Q: The target is heat shock protein HspQ from Candidatus Marinimicrobia.

Target sequence: MAYKFKIGHVVHHQRYDYFGVIFHADEVCRAEDRWYYRNRTQPTRQQPWYNVLVDGGSETYVAEENLEFDRTGKRIVHPMLNQMFLSYHDGRYFEMSLN

Starting minibinder: NEVRKKLAKMKKEKKLSIKEIKEAAKLISENAGDYDDEDGYGGNLASYFYFLYKLIVKKTPLSKKEIKKILSKYFSKSIIERFIDNQ

Co-folded model of the target and the binder:
């Protein structure tokens, strides 16, 4: 499947109105059914799903359809952000030292 | 947070020992919660696991098979498949 977002992209969750940074992606939802059906919504599994460092220090797993590119340029605050990423430009964080 | 401190220390090291990897894996498995839901209220298991995996790949000569064998003692088959096999 084609991914809309790349690792390091800053994204906005359209439904829950939070911002975050993508750190991993799956071509389809790989969460267990127990987790998938506990959520308020069940976006189709048959799209990309992303692991996101959420501004404020949490993390989540989100369907592509719920995300959009951040257009604000706001700084993301997460304790893992500076561990996993080294630099930022134009809406995306970059992994330099580990790759 | 003890997990983040351990991971930060390991990041600064040039090489990692098997002992350090097992210590980090145990600390993560005992202290990181699984995800709660997709609303943005998750535990830190995924980021800690993935970052540990990347450190192991960068700083050891271990094969993917060897890494999975070590980590399978601490983590479920699901998370290992998801972050190591099903990239």
């Amino acid at each position: 499947m084609a991914y809309k977002f790349k690792i390091g992209h800053v994204v906005h969750h359209q439904r829950y109105d939070y911002f975050g940074v993508i750190f991993h992606a799956d071509e389809v939802c790989r969460a267990e059914d127990r987790w998938y059906y506990r959520n308020r919504t069940q976006p189709t599994r048959q799209q990309p799903w992303y692991n996101v460092l959420v501004d404020g220090g949490s993390e989540t797993y989100v369907a592509e359809e719920n995300l959009e590119f951040d257009r604000t340029g706001k700084r993301i605050v997460h304790p893992m952000l500076n561990q996993m990423f080294l630099s930022y430009h134009d809406g995306r964080y970059f992994e330099m030292s580990l790759n | 947070n003890e997990v983040r401190k351990k991971l930060a220390k390991m990041k600064k090291e040039k090489k990692l020992s098997i002992k350090e990897i097992k210590e980090a894996a145990k600390l993560i498995s005992e202290n990181a919660g699984d995800y709660d839901d997709e609303d943005g209220y998750g535990g830190n298991l995924a980021s800690y696991f993935y970052f540990l995996y990347k450190l192991i790949v960068k700083k050891t000569p271990l094969s993917k098979k060897e890494i999975k064998k070590i980590l399978s003692k601490y983590f479920s088959k699901s998370i290992i498949e998801r972050f190591i096999d099903n990239q």

A: Every structure and outcome here is a model's prediction, not a laboratory measurement.

Q: The first trial is K58A. The binder's Lys58, in helix 3, lies against target Leu98 and hydrogen-bonds to the backbone of target Ser97. What is the call: keep, cut or indifferent?

A: Keep; predicted binding improves, making this the current lead. Ala58 still touches Leu98, and the binder's Lys59 now hydrogen-bonds to that residue's backbone. A small side chain probably lets the helix settle against the target's tail.

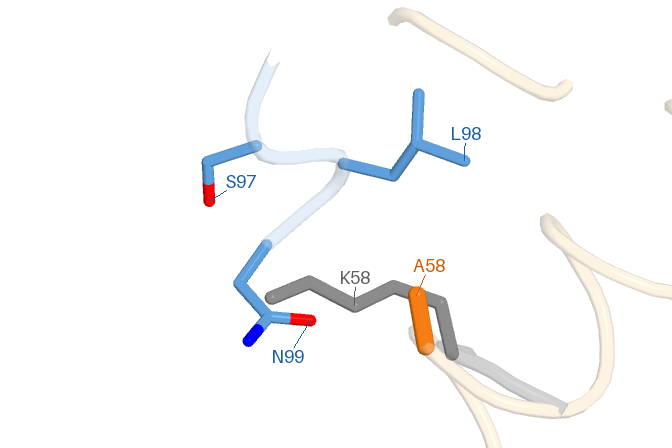
K58A beside target Ser97, Leu98 and Asn99, with the old side chain gray, the new one orange and target residues blue. In every panel, a dashed line is a polar contact in that particular model; only those that persist from model to model count as bonds in the text.

Q: Suppose G40P is present, replacing a loop glycine that only grazes target Ser58 and Glu59. Does the binder become poorer?

A: No, it is predicted to be about as good, so the glycine stays. Pro40 meets target Ala31, Trp35 and Tyr61, but the binder's Asp39 moves close to target Glu59. Repulsion between those acids may cancel the new packing.

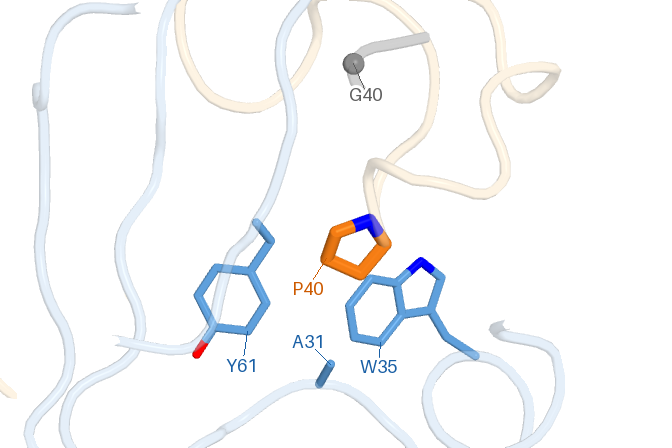
G40P near target Ala31, Trp35 and Tyr61, with the old binder laid onto the new pose.

Q: In helix 3, Leu45 brushes target Glu59 and Ala58 rests on target Leu98. Does L45R/A58L improve or worsen binding?

A: It worsens predicted binding and is dropped. Arg45 hardly engages Glu59. Leu58 reaches target Met96 as well as Leu98, but the binder's Phe51 and Leu55 lose Leu98. The extra bulk may push the tail away, though neither swap is tested alone.

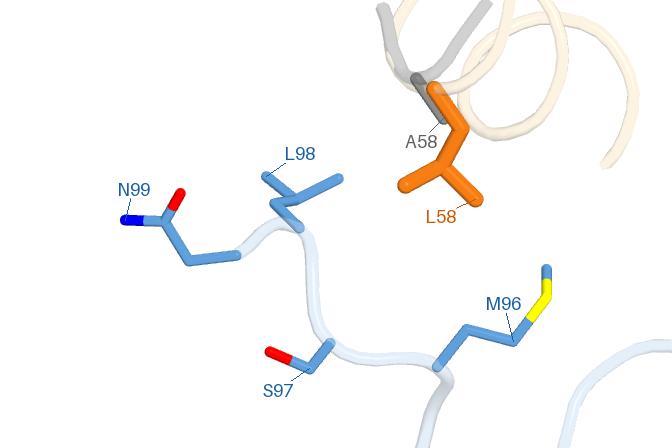
A58L with target Met96, Ser97, Leu98 and Asn99.

Q: Y50F/A58Q changes that same alanine and Tyr50, which lies against target Phe23, His24 and Met84. Keep, cut or indifferent?

A: Cut; modelled binding worsens. Phe50 retains only His24, and Gln58 finds no stable partner. The binder's Phe51, Leu55 and Lys59 all let go of target Leu98. That again suggests position 58 suits a small residue, although losing the tyrosine hydroxyl may contribute.

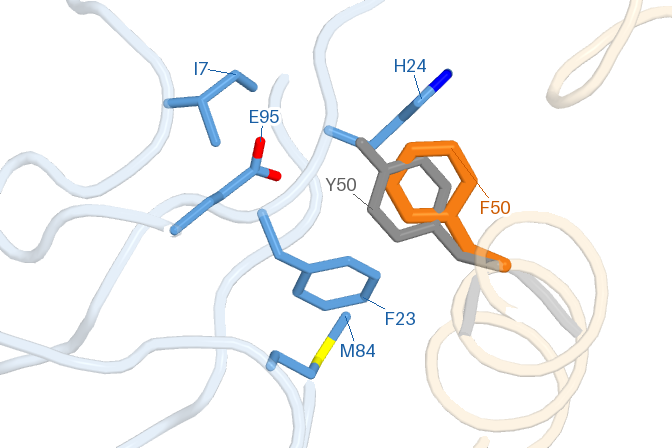
Y50F among target Phe23, His24, Met84 and Glu95.

Q: Lys54 forms a salt bridge with target Glu95, and Phe83, in helix 5, sits against target His24 and Asn51. Would K54R/F83R make a poorer binder?

A: No, the prediction is about level, and the current lead stands. Arg54 preserves the bridge and touches target Leu98. Arg83 has no lasting contact, but the binder's Ser78 and Gln87 gain hydrogen bonds to target Glu32 and Asp26, perhaps compensating.

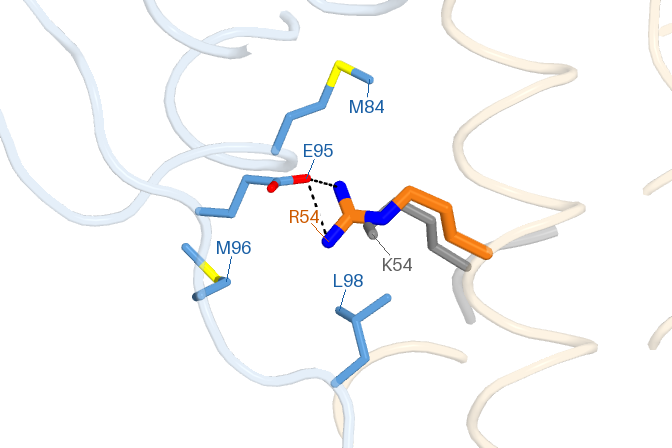
K54R beside target Met84, Glu95, Met96 and Leu98.

Q: In the loop, Glu38 touches target Tyr16 and bonds through its backbone to target Asn39, while Gly40 skims target Ser58 and Glu59. Is E38Q/G40A a gain or a loss?

A: Neither; it looks neutral in the prediction and is set aside. Gln38 only brushes target Trp35 and Asn39, and Ala40 holds nothing steadily. This stretch seems to contribute little in its present arrangement.

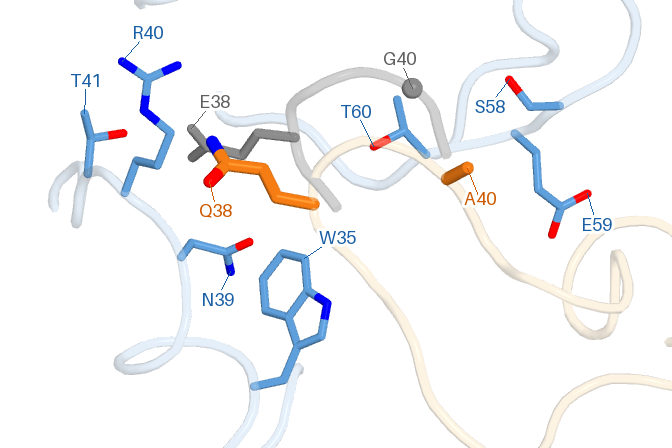
E38Q/G40A near target Trp35, Asn39, Ser58, Glu59 and Thr60.

Q: Ala8, in helix 1, grazes target Gln83, while loop residues Asp39 and Gly42 have no steady partners. What is your call on A8V/D39T/G42F?

A: Indifferent; computed binding is flat, so none is retained. Val8 leans on Gln83, Thr39 stays unengaged and Phe42 scarcely reaches target Glu59. A large ring presumably offers little without a surface to bury it against.

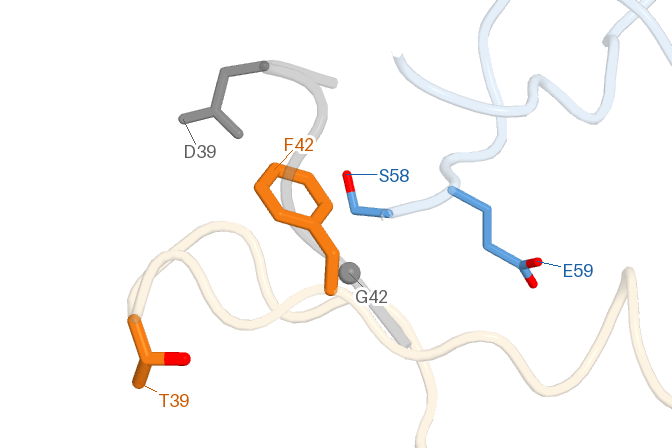
D39T and G42F near target Ser58 and Glu59, with the old binder laid onto the new pose.

Q: Suppose Y41H/Y48R is present. Loop residue Tyr41 has no stable contact, and Tyr48, in helix 3, rests on target Met80. Does binding suffer?

A: No, it is expected to be much as before, and the current lead is unchanged. His41 brushes target Ser58, and Arg48 largely gives up Met80. A new backbone hydrogen bond between the binder's Gly42 and target Glu59 may offset that loss.

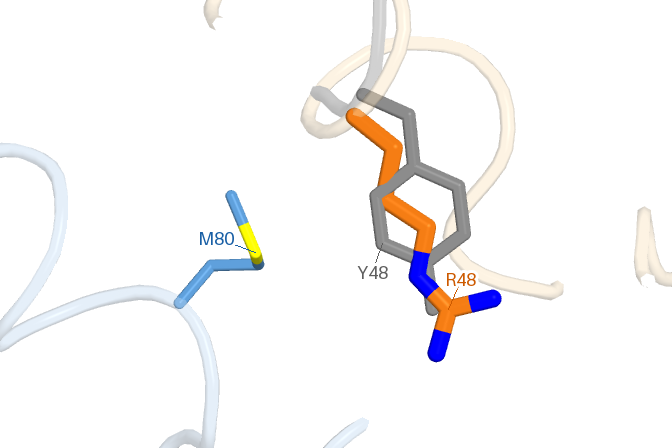
Y48R beside target Met80.

Q: In helix 5, Phe83 contacts target His24 and Asn51, and Asn86 contacts target Arg30. Does F83L/N86P help or hurt?

A: Neither, by the prediction, so it is left out. Leu83 keeps only His24, and Pro86 hardly reaches Arg30. The binder's Glu38 picks up target Val62 and Asn66, so gains in the loop may balance these losses.

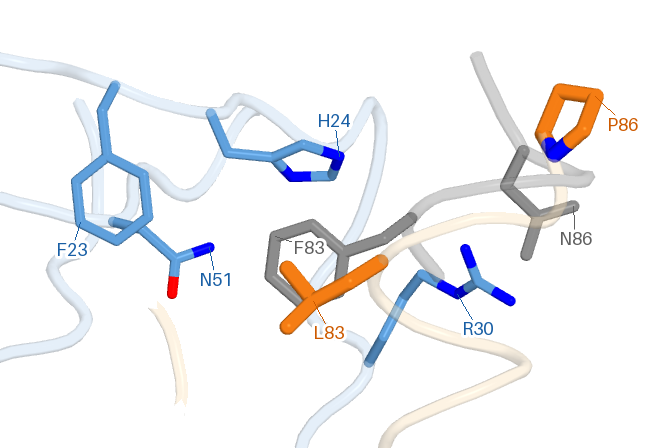
F83L/N86P with target Phe23, His24, Arg30 and Asn51.

Q: Phe51, in helix 3, nestles among target Met80, Gln83, Met84 and Leu98, and Arg82, in helix 5, lies against target Arg30. Keep or cut F51M/R82P, or is it indifferent?

A: Cut; predicted binding worsens. Met51 touches the same residues, and Pro82 keeps Arg30 while adding a backbone hydrogen bond to target His24. However, the binder's Phe83 loses target Asn51, and its Asn86 loses Arg30. Proline may distort helix 5, or flexible methionine may fill the hydrophobic patch less well than a ring.

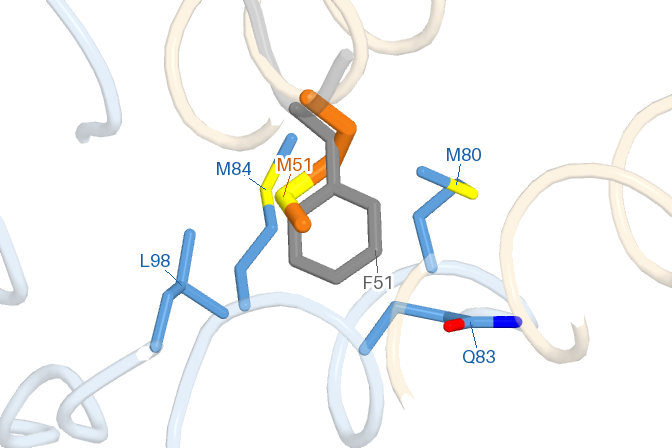
F51M among target Met80, Gln83, Met84 and Leu98.

Q: Loop residue Asp37 grazes target Trp35 and Asn39. Ala46, in helix 3, touches target Phe23 and bonds through its backbone to target Glu59. Would D37L/A46H make a poorer binder?

A: No, a better one in the model, and it becomes the current lead. Leu37 lies against target Arg38 and Asn39, with a backbone hydrogen bond to target Thr60. His46 keeps alanine's contacts, and the binder's Glu38 gains target Val62 and Asn66. Leucine may anchor the loop better than a loosely engaged charge, but the pair shares the credit.

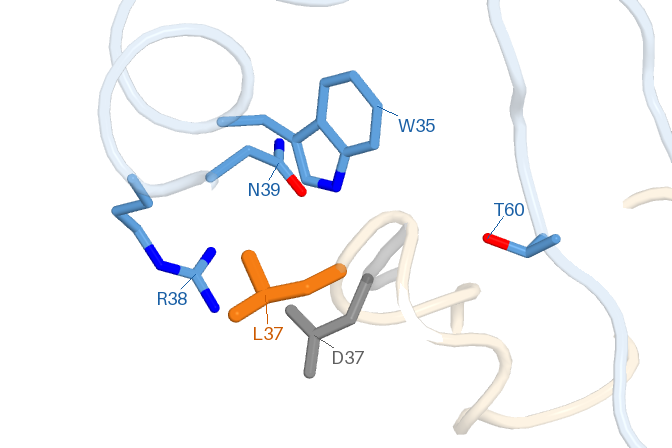
D37L beside target Trp35, Arg38, Asn39 and Thr60.

Q: Loop residue Tyr35 spans target Trp35, Glu59, Thr60 and Tyr61. The binder's Glu38 now touches target Val62 and hydrogen-bonds to target His13, Asn66, Tyr18 and Asn39, the latter two through its backbone. Does Y35D/E38D improve or worsen binding?

A: It worsens it in the prediction and is discarded. Asp35 trades broad packing for a salt bridge with target Arg38. Asp38 keeps the backbone bonds but loses His13, Val62 and Asn66, probably because it is shorter. The new bridge apparently cannot repay those losses.

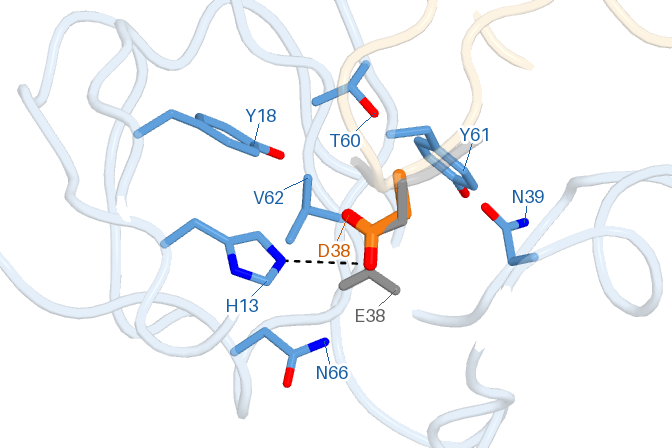
E38D with target His13, Tyr18, Asn39, Val62 and Asn66.

Q: R4V/Y35P/N44L changes that same tyrosine, along with Arg4 in helix 1, which touches target Pro79 and Met80. Asn44, in helix 3, hydrogen-bonds to target His78 and the backbone of target Gly57. Keep, cut or indifferent?

A: Keep; computed binding improves, and this is now the current lead. Val4 meets target Gln83, while the binder's Leu7 takes up Met80. Pro35 retains only Glu59, and Leu44 fits against target Ser58, Glu59 and His78. Nonpolar packing and a stiffer loop may outweigh the lost hydrogen bonds, though no swap is isolated.

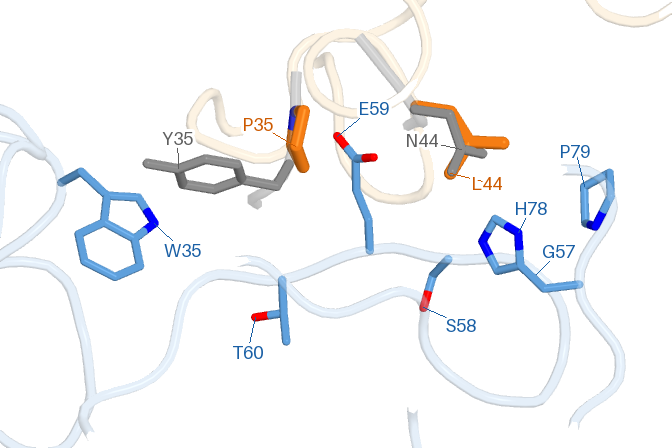
N44L and Y35P near target Trp35, Gly57, Ser58, Glu59 and His78.

Q: Suppose H46R/F51L is present. His46 bonds through its backbone to target Glu59, and Phe51 contacts target Met80, Gln83, Met84 and Leu98. Does the binder become poorer?

A: Yes, far poorer by the prediction, so both swaps go. Arg46 loses the backbone bond and only skims target Phe23, Asn51 and Glu59. Leu51 no longer reaches Met84 or Leu98, and several loop contacts disappear. Loosening two anchors of helix 3 together probably explains the size of the drop.

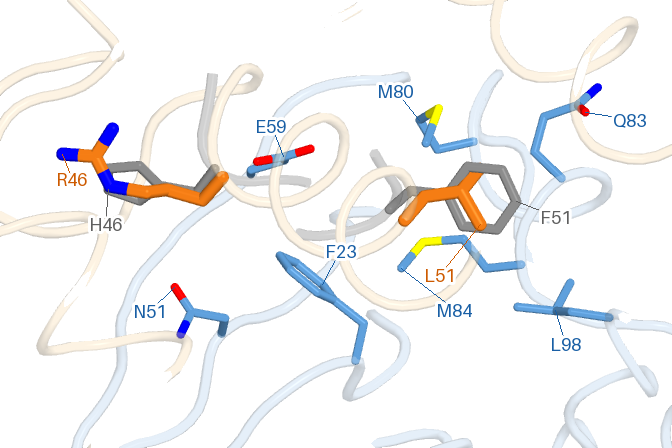
F51L and H46R with target Phe23, Glu59, Met80, Gln83, Met84 and Leu98.

Q: Loop residue Asp36 touches target Trp35 and bonds through its backbone to target Arg38, while Phe83 rests on target His24 and Asn51. Is D36A/F83N better or worse?

A: Worse, in the model, and it is not kept. Ala36 bonds through its backbone to Trp35 instead, and Asn83 has no steady partner. Since an earlier pair shed Phe83's contacts without a predicted cost, the rearranged loop may matter here, but the contacts leave the cause unclear.

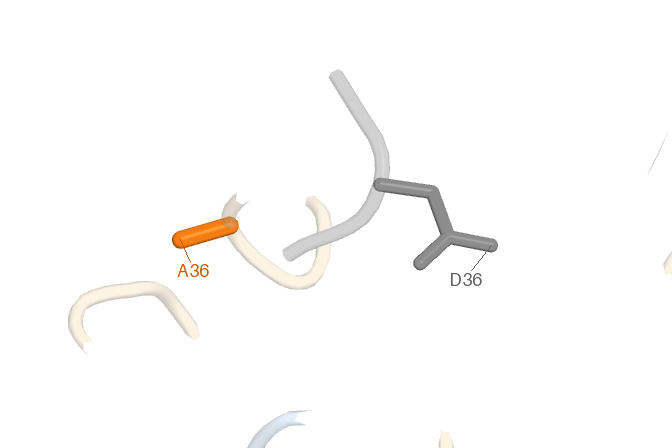
D36A, with the old binder laid onto the new pose and no target residue close enough to be drawn.

Q: Lys54 pairs with target Glu95 and touches target Leu98, and Arg82 now lies across target Arg30, Ala31 and Tyr61. What is the call on K54F/R82M?

A: Cut; predicted binding is far worse. The model cannot place this binder reliably, so there are no new contacts to interpret. Both swaps remove a positive charge, and phenylalanine cannot form the Glu95 salt bridge, but which matters more is unknown.

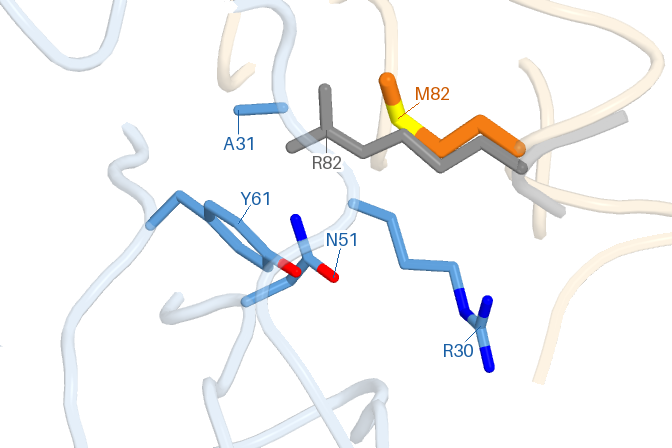
R82M near target Arg30, Ala31, Asn51 and Tyr61, with the variant laid onto the earlier design's pose.

Q: Ala8 just brushes target Gln83, and Pro35 touches target Glu59. Would A8R/P35Y make a poorer binder?

A: Yes, a poorer one is predicted, so the current lead stays. Arg8 contacts Gln83, which the binder's Val4 loses. Tyr35 reaches target Trp35, Glu59 and Tyr61, but the binder's Asp36 gives up its packing on Trp35 and its bond to target Arg38. Proline may be valuable for shaping the loop, or arginine may crowd helix 1.

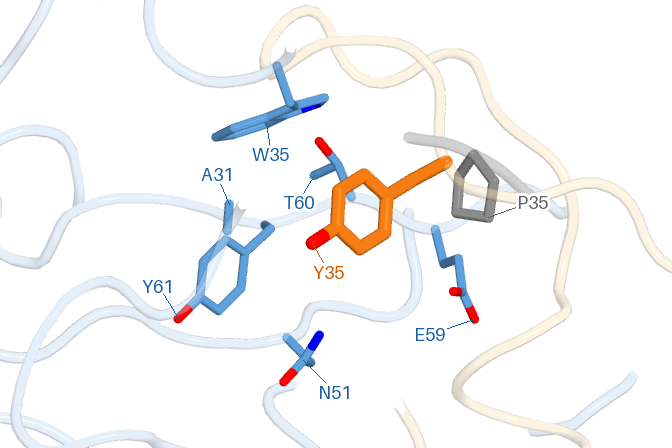
P35Y beside target Trp35, Glu59, Thr60 and Tyr61.

Q: Which design is best overall?

A: The one carrying R4V/Y35P/D37L/N44L/A46H/K58A. It is predicted to bind far better than the start, with a confidently modelled interface.

Final sequence: NEVVKKLAKMKKEKKLSIKEIKEAAKLISENAGDPDLEDGYGGLLHSYFYFLYKLIVAKTPLSKKEIKKILSKYFSKSIIERFIDNQ

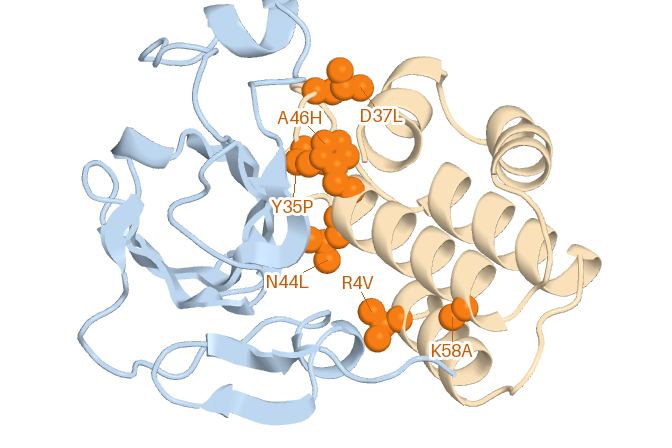
The whole final complex, with the target pale blue, the binder pale orange and side chains that differ from the start as orange spheres.

Q: What does this target want from a binder?

A: The predictions favor an interface built on helix 3. It has an aromatic Phe51 against target Met80, Gln83, Met84 and Leu98, Tyr50 against target Phe23 and His24, and a positive residue at 54 facing target Glu95. The binder's His46 and Ser47 hydrogen-bond to target Glu59, with nonpolar Leu44 alongside. A small Ala58 appears to leave room for the binder's Leu55 and Lys59 to hold target Leu98.

Around this core, they favor Val4 near target Gln83, Pro35 and Leu37 in the loop, and a long Arg82 across target Arg30, Ala31 and Tyr61. Changes at binder positions 39 to 42 bring no predicted gain.

They argue against enlarging position 58, replacing Phe51 or Arg82, removing the charge at 54, or putting arginine at 46. Those warnings come from combined swaps, and K58A is the only gain shown by a swap on its own.